The immunity protein 40 domain-containing protein from Chitinophaga presented a binder with a mixed chemical problem. At the site considered here, nonpolar and aromatic side chains on strands and helices lay among acidic and basic ones. A binder had to cover the greasy surfaces while finding partners for any charges it shielded from water.

The target sequence, possibly one domain of a larger protein, was: MKLVGFIKELDNYDWASPLCNELGEESNAEELVNNIISYLEKGKLILGWMGYFVDLRTQDPIAPHAFLTDGVWVWPSYYLYYLKMYPQYKLDNSFINYLREKNFVIGEILNEDAILNEFIEKLKN

The starting binder, a nanobody of 113 residues, was: EVQLVESGGGVVQPGGSLRLSCVASRIKDRYDWRAWYRQTPGNQRDWLATIFHYYFDIYADSVKGRFTVSRDNAKNTVYLQMNSLRPEDTALYYCRDLYSRYWGQGTLVTVSS

The predicted pose of the binder on its target:
């Protein structure tokens, strides 16, 4: 399983990067961002609990404490928000190439239990 | 320029219900991250709930189970359904657009016997 959209200040995982490292110099094309968000919103919830994530600049609650998958990648619920709110948010080339190969169409997700187990093992590190 | 108009406030007895509305103008072609806050005299605005398009909504502990958010995308309107109202819920209620960070002017809710 592959990971995308994690921000260290929000999830506090050792393998996640700080927000400042996830911002580039150029804005993303709006059409591309909208296609990514439309794909991500169709993800299947694999893990959630009480609480919420915030906008790091305002501290406003902006997303439930949840993680989603398409059967290959896992992303946090707040990824959609940061993609939209921060136009300079760096896009992961491996993820974008993967989405383009699928024409931004999410397939049937049959392996969610296996993805959850792999994700839980990642969280322990 | 984003404009937010709250409505539906009024006077209600304890245990009663009200539904607040937040109509947004000039918000087009973007995700609708709207939230409800309230303010009592002499205090800061308290967050109550945030509504999402695709995930479950989030609530402050003080209102969880009593308040529910919903939306009507065709009318660009977000609602706050308030049930089992208590005198402590008396406040000025605000809608906020989290993307633009604009506030509405507020709608007054008074819960009194």

All structures and changes in binding came from computer predictions, and none was measured experimentally. Residues are numbered sequentially along each chain, not by an antibody convention. Each variant was made from, and compared with, the best design up to that point, called the parent.

## Variant 1: Arg101Tyr

Arg101, in the binder's CDR3 loop, formed a salt bridge with target Asp55 and lay against Thr58. Replacing it with tyrosine left predicted affinity about the same, and the parent was retained.

The nanobody adopted a different pose, with Tyr101 against target Tyr81, Lys84 and Met85. These contacts may have offset the lost ion pair, although the shift obscured the value of either side chain alone.

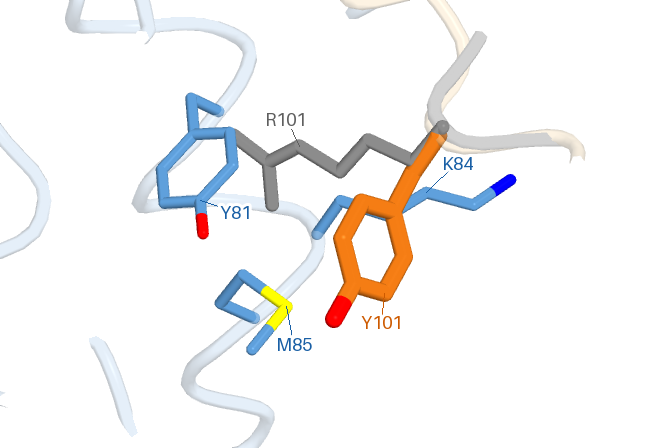
Arg101Tyr near target Tyr81, Lys84 and Met85, with the old binder laid onto the new pose and the old side chain gray, the new one orange and target residues blue. In every panel, a dashed line is a polar contact in that particular model; the text follows the consensus of the predictions, so the two can differ.

## Variant 2: Asp29Asn

Asp29, in CDR1, only grazed target Lys84. Its neutral counterpart, asparagine, made no appreciable difference in silico and was not adopted.

Asn29 had no persistent contact with the target. The original charge had probably been too peripheral to contribute much.

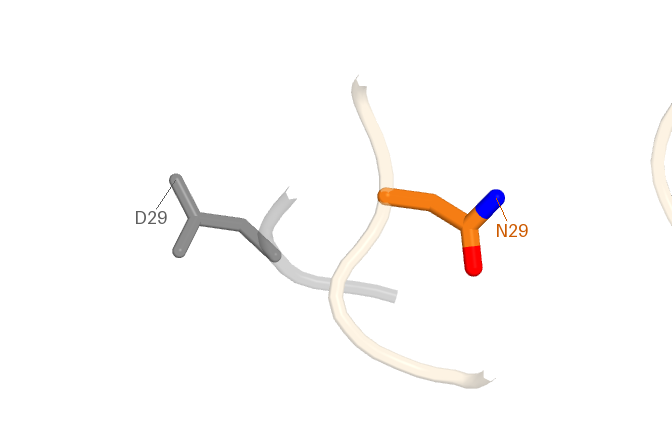
Asp29Asn, with no target residue close enough to be drawn.

## Variant 3: Tyr55Gly

Tyr55, in CDR2, rested against target Pro64, Leu68, Ser77 and Leu80. With glycine in its place, the modelled interaction got weaker, so tyrosine stayed.

Gly55 made no lasting contact, and a new salt bridge between binder Arg30 and target Glu41 did not make up the difference. Removing the ring probably uncovered a largely nonpolar patch, and glycine may also have loosened the loop.

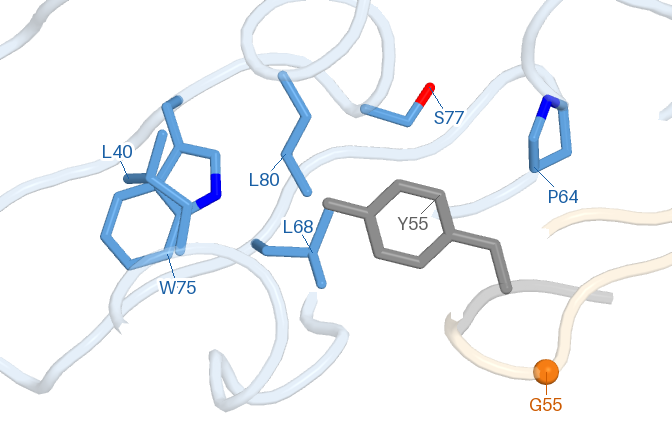
Tyr55Gly beside target Leu40, Pro64, Leu68, Trp75, Ser77 and Leu80.

## Variant 4: Thr50Ser

Thr50, in CDR2, made a hydrogen bond to the backbone of target Pro61. The serine variant underperformed in silico and was set aside.

Ser50 preserved that bond, but binder Tyr55 lost contact with target Pro64. Threonine's extra methyl group may have helped hold the loop in position, a role that a hydroxyl alone could not fill.

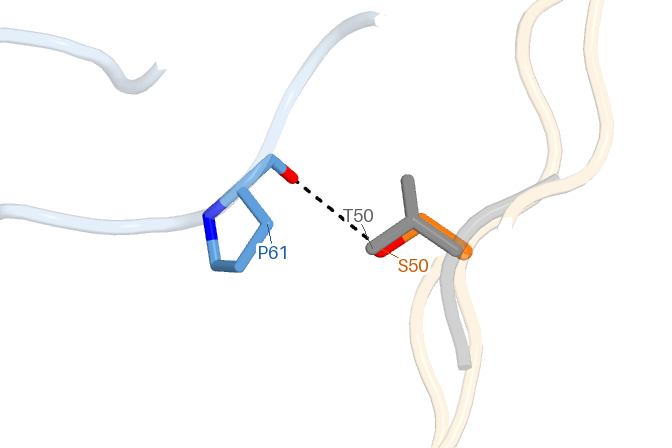
Thr50Ser next to target Pro61.

## Variant 5: Tyr31Asn

Tyr31, in CDR1, leaned on the target's helical residues Ile37 and Lys84. Predicted affinity was essentially unchanged with asparagine, and the parent stood.

The shorter side chain no longer engaged the target consistently. The ring's contacts therefore appeared dispensable in this background.

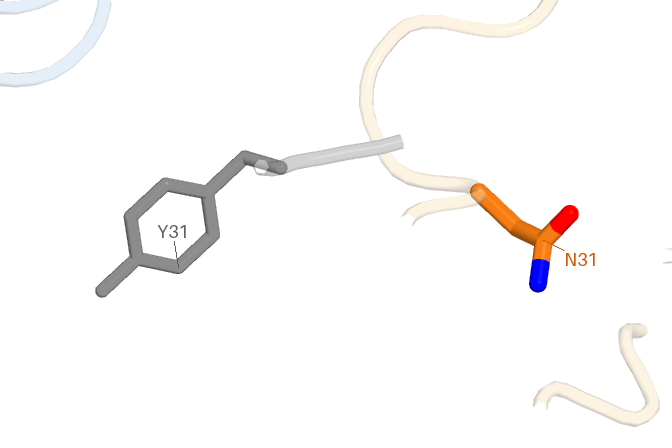
Tyr31Asn, with the old binder laid onto the new pose and no target residue near enough to be drawn.

## Variant 6: Ile58Thr

Ile58, in CDR2, lay against target Tyr52 and Pro64. Threonine was predicted to diminish binding sharply and was rejected.

The variant could not be placed on the target with confidence, so its contacts were unknown. Threonine is branched like isoleucine but smaller and polar, which probably suited the tyrosine and proline rings poorly.

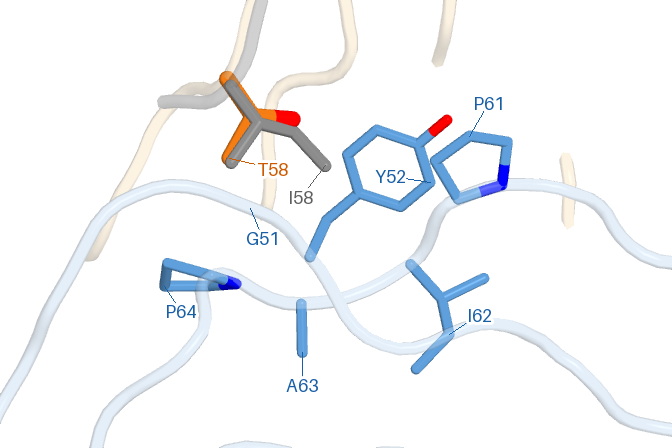
Ile58Thr, with the variant laid onto the earlier design's pose, near target Gly51, Tyr52, Pro61, Ile62, Ala63 and Pro64.

## Variant 7: Tyr31His + Arg96Leu

In the parent, Tyr31 touched target Ile37 and Lys84, while Arg96 of CDR3 formed a salt bridge with target Asp60. The double variant was expected to be a weaker binder, and neither replacement was kept.

The pose changed, bringing His31 against target Leu45 and Leu68 and leaving Leu96 without a regular partner. Loss of the salt bridge was a plausible cause, given that position 31 had tolerated asparagine, but Arg96Leu was never tested alone.

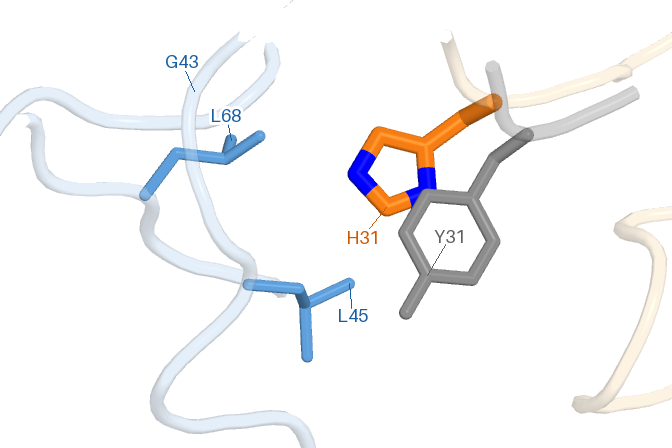
Tyr31His near target Gly43, Leu45 and Leu68, with the old binder laid onto the new pose.

## Variant 8: Asp29Gln

Binder Asp29, with its marginal contact to target Lys84, was next replaced by glutamine. The modelled interaction held level, and aspartate remained.

Gln29 likewise just brushed Lys84. Together with the asparagine result, this suggested that neither charge nor length mattered much here.

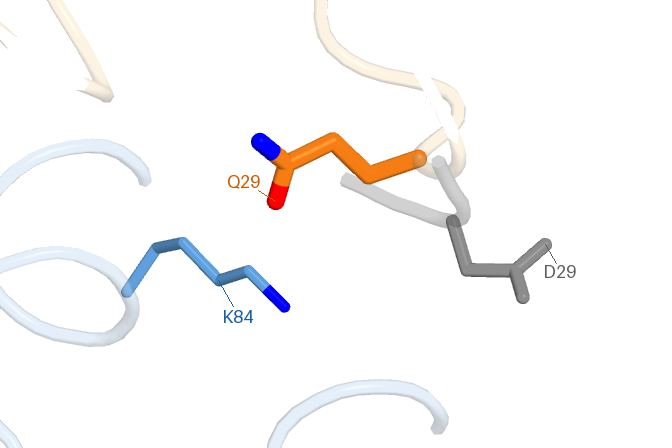
Asp29Gln beside target Lys84.

## Variant 9: Leu98Asn

Leu98, in CDR3, sat against target Asp60. Predicted affinity was far lower with asparagine, which was discarded.

No reliable binding arrangement emerged. Although leucine's partner was acidic, the neighborhood included target Pro61, Ile62, Tyr81 and Met85, and a polar amide may have been a poor match for those surroundings.

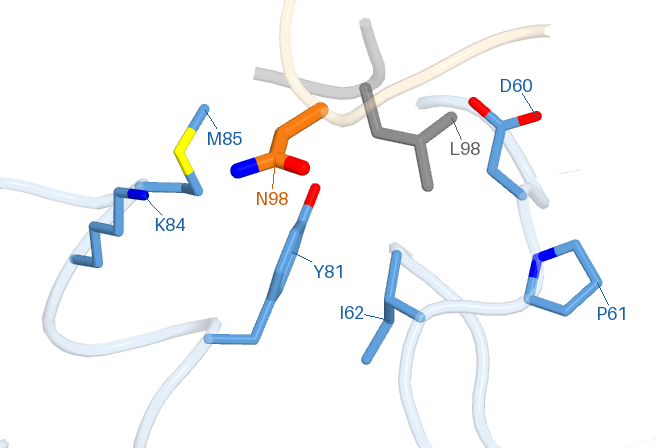
Leu98Asn among target Asp60, Pro61, Ile62, Tyr81, Lys84 and Met85.

## Variant 10: Leu98Arg

The same leucine, lying against target Asp60, was changed to arginine. This variant underperformed by a wide margin in silico, and Leu98 was retained.

Its placement was too uncertain to assign contacts. Arginine could in principle have paired with Asp60, but binder Arg96 and framework Tyr37 already engaged that residue. Both results at position 98 pointed to a need for a compact nonpolar side chain.

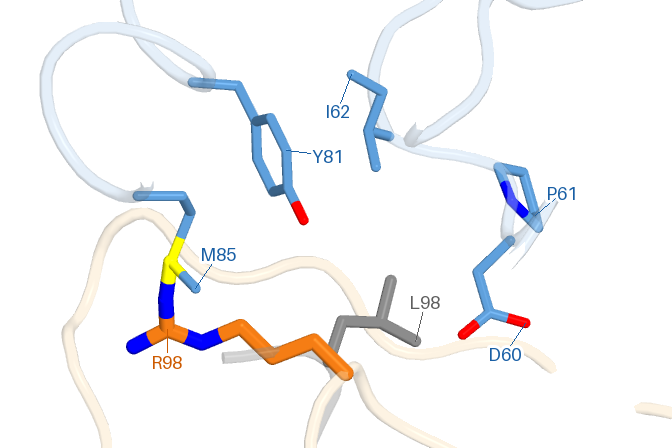
Leu98Arg among target Asp60, Pro61, Ile62, Tyr81 and Met85.

## Variant 11: Tyr31Arg + Tyr99Phe

Binder Tyr31 contacted target Ile37 and Lys84, and Tyr99 in CDR3 contacted Lys84 and Met85. Together the replacements left the modelled interaction about as strong as before, and they were not carried forward.

Arg31 touched target Ile37, hydrogen-bonded to Ser38 and formed a salt bridge with Glu41. Phe99 added Tyr81 to the old contacts, and binder Asp29 settled against Lys84. The new polar bonds may only have repaid the cost of displacing water, or the replacements may have offset each other.

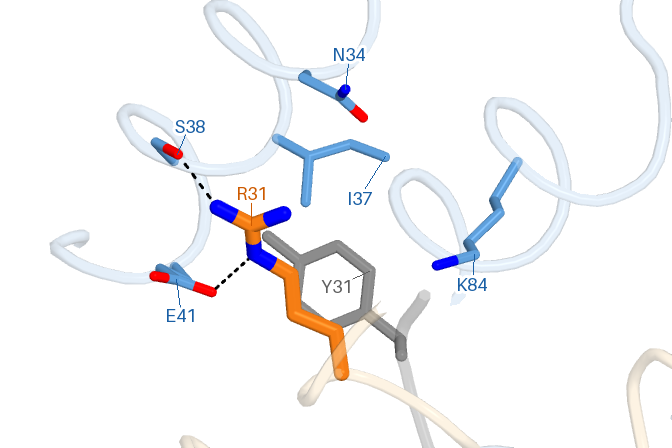
Tyr31Arg near target Asn34, Ile37, Ser38, Glu41 and Lys84.

## Variant 12: Ile58Phe

Binder Ile58, which contacted target Tyr52 and Pro64, was replaced by phenylalanine. The change was predicted to boost binding, and this variant became the parent.

Phe58 kept both partners and extended across target Pro61, Ile62 and Ala63. Binder Phe52 left Ile62, Ala63 and Pro64 for Leu80, while binder Tyr55 met Glu41 and Asp29 approached the like-charged Glu30. Broader nonpolar coverage from position 58 probably accounted for the gain, consistent with the threonine result.

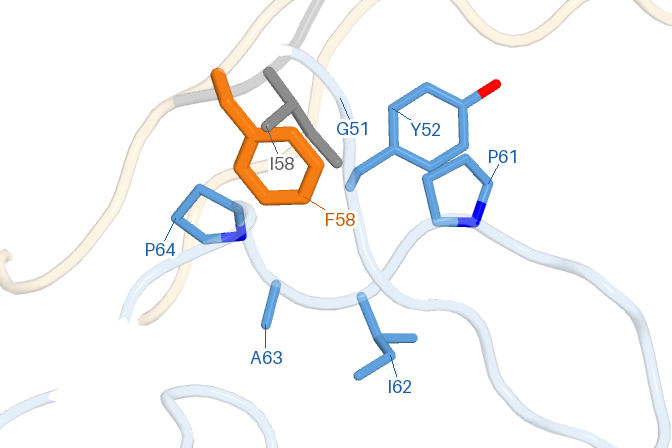
Ile58Phe near target Gly51, Tyr52, Pro61, Ile62, Ala63 and Pro64.

## Variant 13: Asp32Glu

Asp32, in CDR1, had no consistent contact with the target. The glutamate variant outperformed its parent in silico and succeeded it.

Glu32 also lacked a target partner. Neighboring Trp33 gained contact with target Met85, while binder Arg101 lost its salt bridge to Asp55. The effect was presumably indirect, and the contacts did not clearly explain it.

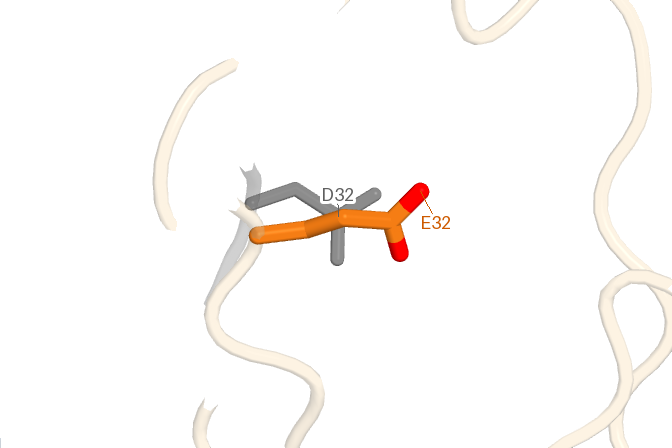
Asp32Glu, with no target residue within drawing range.

## Variant 14: Asp57Glu + Tyr99Leu

Asp57, in CDR2, did not regularly touch the target, and binder Tyr99 now contacted only Met85. Predicted affinity was higher with the pair of replacements, and both passed into the new parent.

Glu57 remained unengaged, whereas Leu99 nestled against target Tyr81, Lys84 and Met85. Binder Arg101 recovered its salt bridge with Asp55, and Trp33 lost Met85. Leucine may have fitted this helical surface better, but neither replacement could be credited separately.

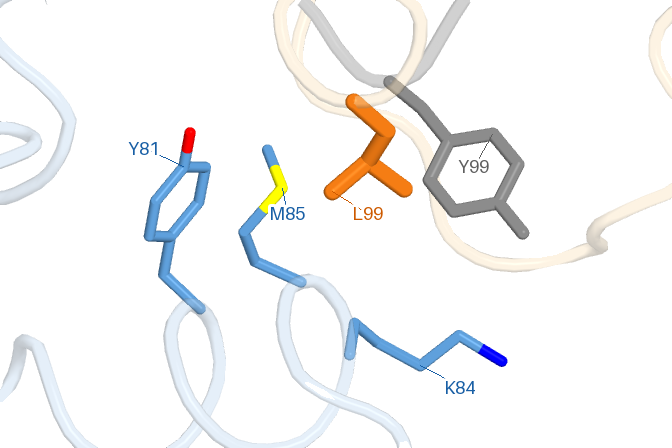
Tyr99Leu beside target Tyr81, Lys84 and Met85.

## Variant 15: His53Thr

His53, in CDR2, made only glancing contact with target Glu41. With threonine there the modelled interaction got stronger, and the variant took over as parent.

Thr53 formed no stable contact, and binder Phe56 lost one with target Ser77. The contacts did not account for the gain, although a smaller, branched residue might have favored a useful loop conformation.

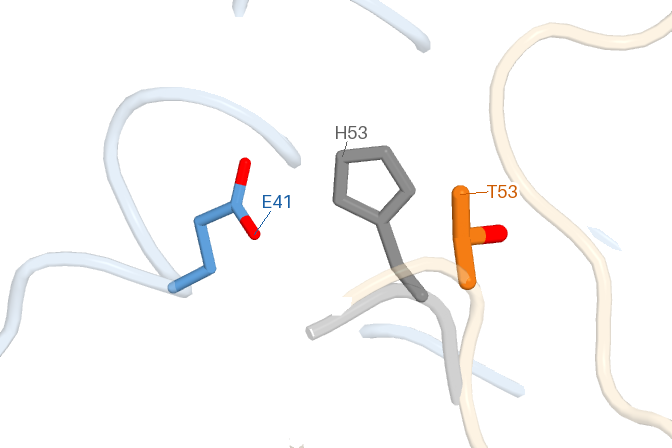
His53Thr near target Glu41.

## Variant 16: Phe58Leu

Binder Phe58 covered target Tyr52 and the stretch from Pro61 to Pro64. The leucine variant was expected to bind about equally well, so phenylalanine was kept.

Leu58 retained the stretch but lost Tyr52. Binder Tyr55 gained a hydrogen bond to target Glu41, and Phe56 reached Ile62. An aromatic ring thus seemed unnecessary, provided a nonpolar side chain could span Pro61 to Pro64.

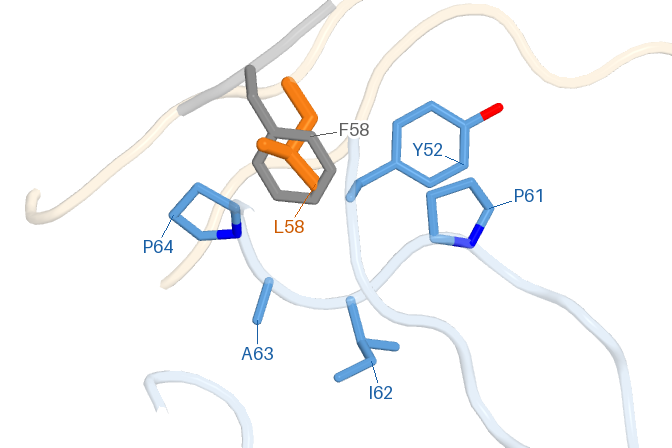
Phe58Leu near target Tyr52, Pro61, Ile62, Ala63 and Pro64.

## The resulting design

The best design was variant 15, which carried Asp32Glu + His53Thr + Asp57Glu + Ile58Phe + Tyr99Leu. It far outperformed the starting nanobody in silico, and its interface was predicted with confidence.

Its sequence was: EVQLVESGGGVVQPGGSLRLSCVASRIKDRYEWRAWYRQTPGNQRDWLATIFTYYFEFYADSVKGRFTVSRDNAKNTVYLQMNSLRPEDTALYYCRDLLSRYWGQGTLVTVSS

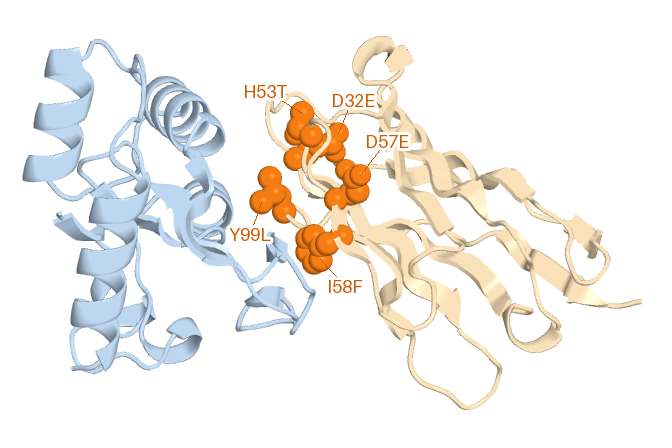
The whole final complex, with the target pale blue, the binder pale orange and side chains that differ from the start as orange spheres.

Overall, the predictions favored nonpolar coverage of target Tyr52 and Pro61 to Pro64, supplied by phenylalanine or leucine at binder position 58 alongside framework Trp47. They also favored threonine at 50, bonded to the Pro61 backbone, and leucine at 98. Target Asp60 was met by binder Arg96 and Tyr37, and Asp55 by the apparently more replaceable Arg101. Binder Trp33 and Leu99 covered the helical surface around target Tyr81 and Lys84.

The models disfavored a small polar residue at binder position 58, polar or charged residues at 98, serine at 50 and, at least in the starting design, glycine at 55. Positions 29 and 31 appeared tolerant, and extra polar contacts from 31 brought no evident gain. Glu32 and Thr53 were favored without consistently touching the target, suggesting that the shape of the loops mattered as well as their contacts.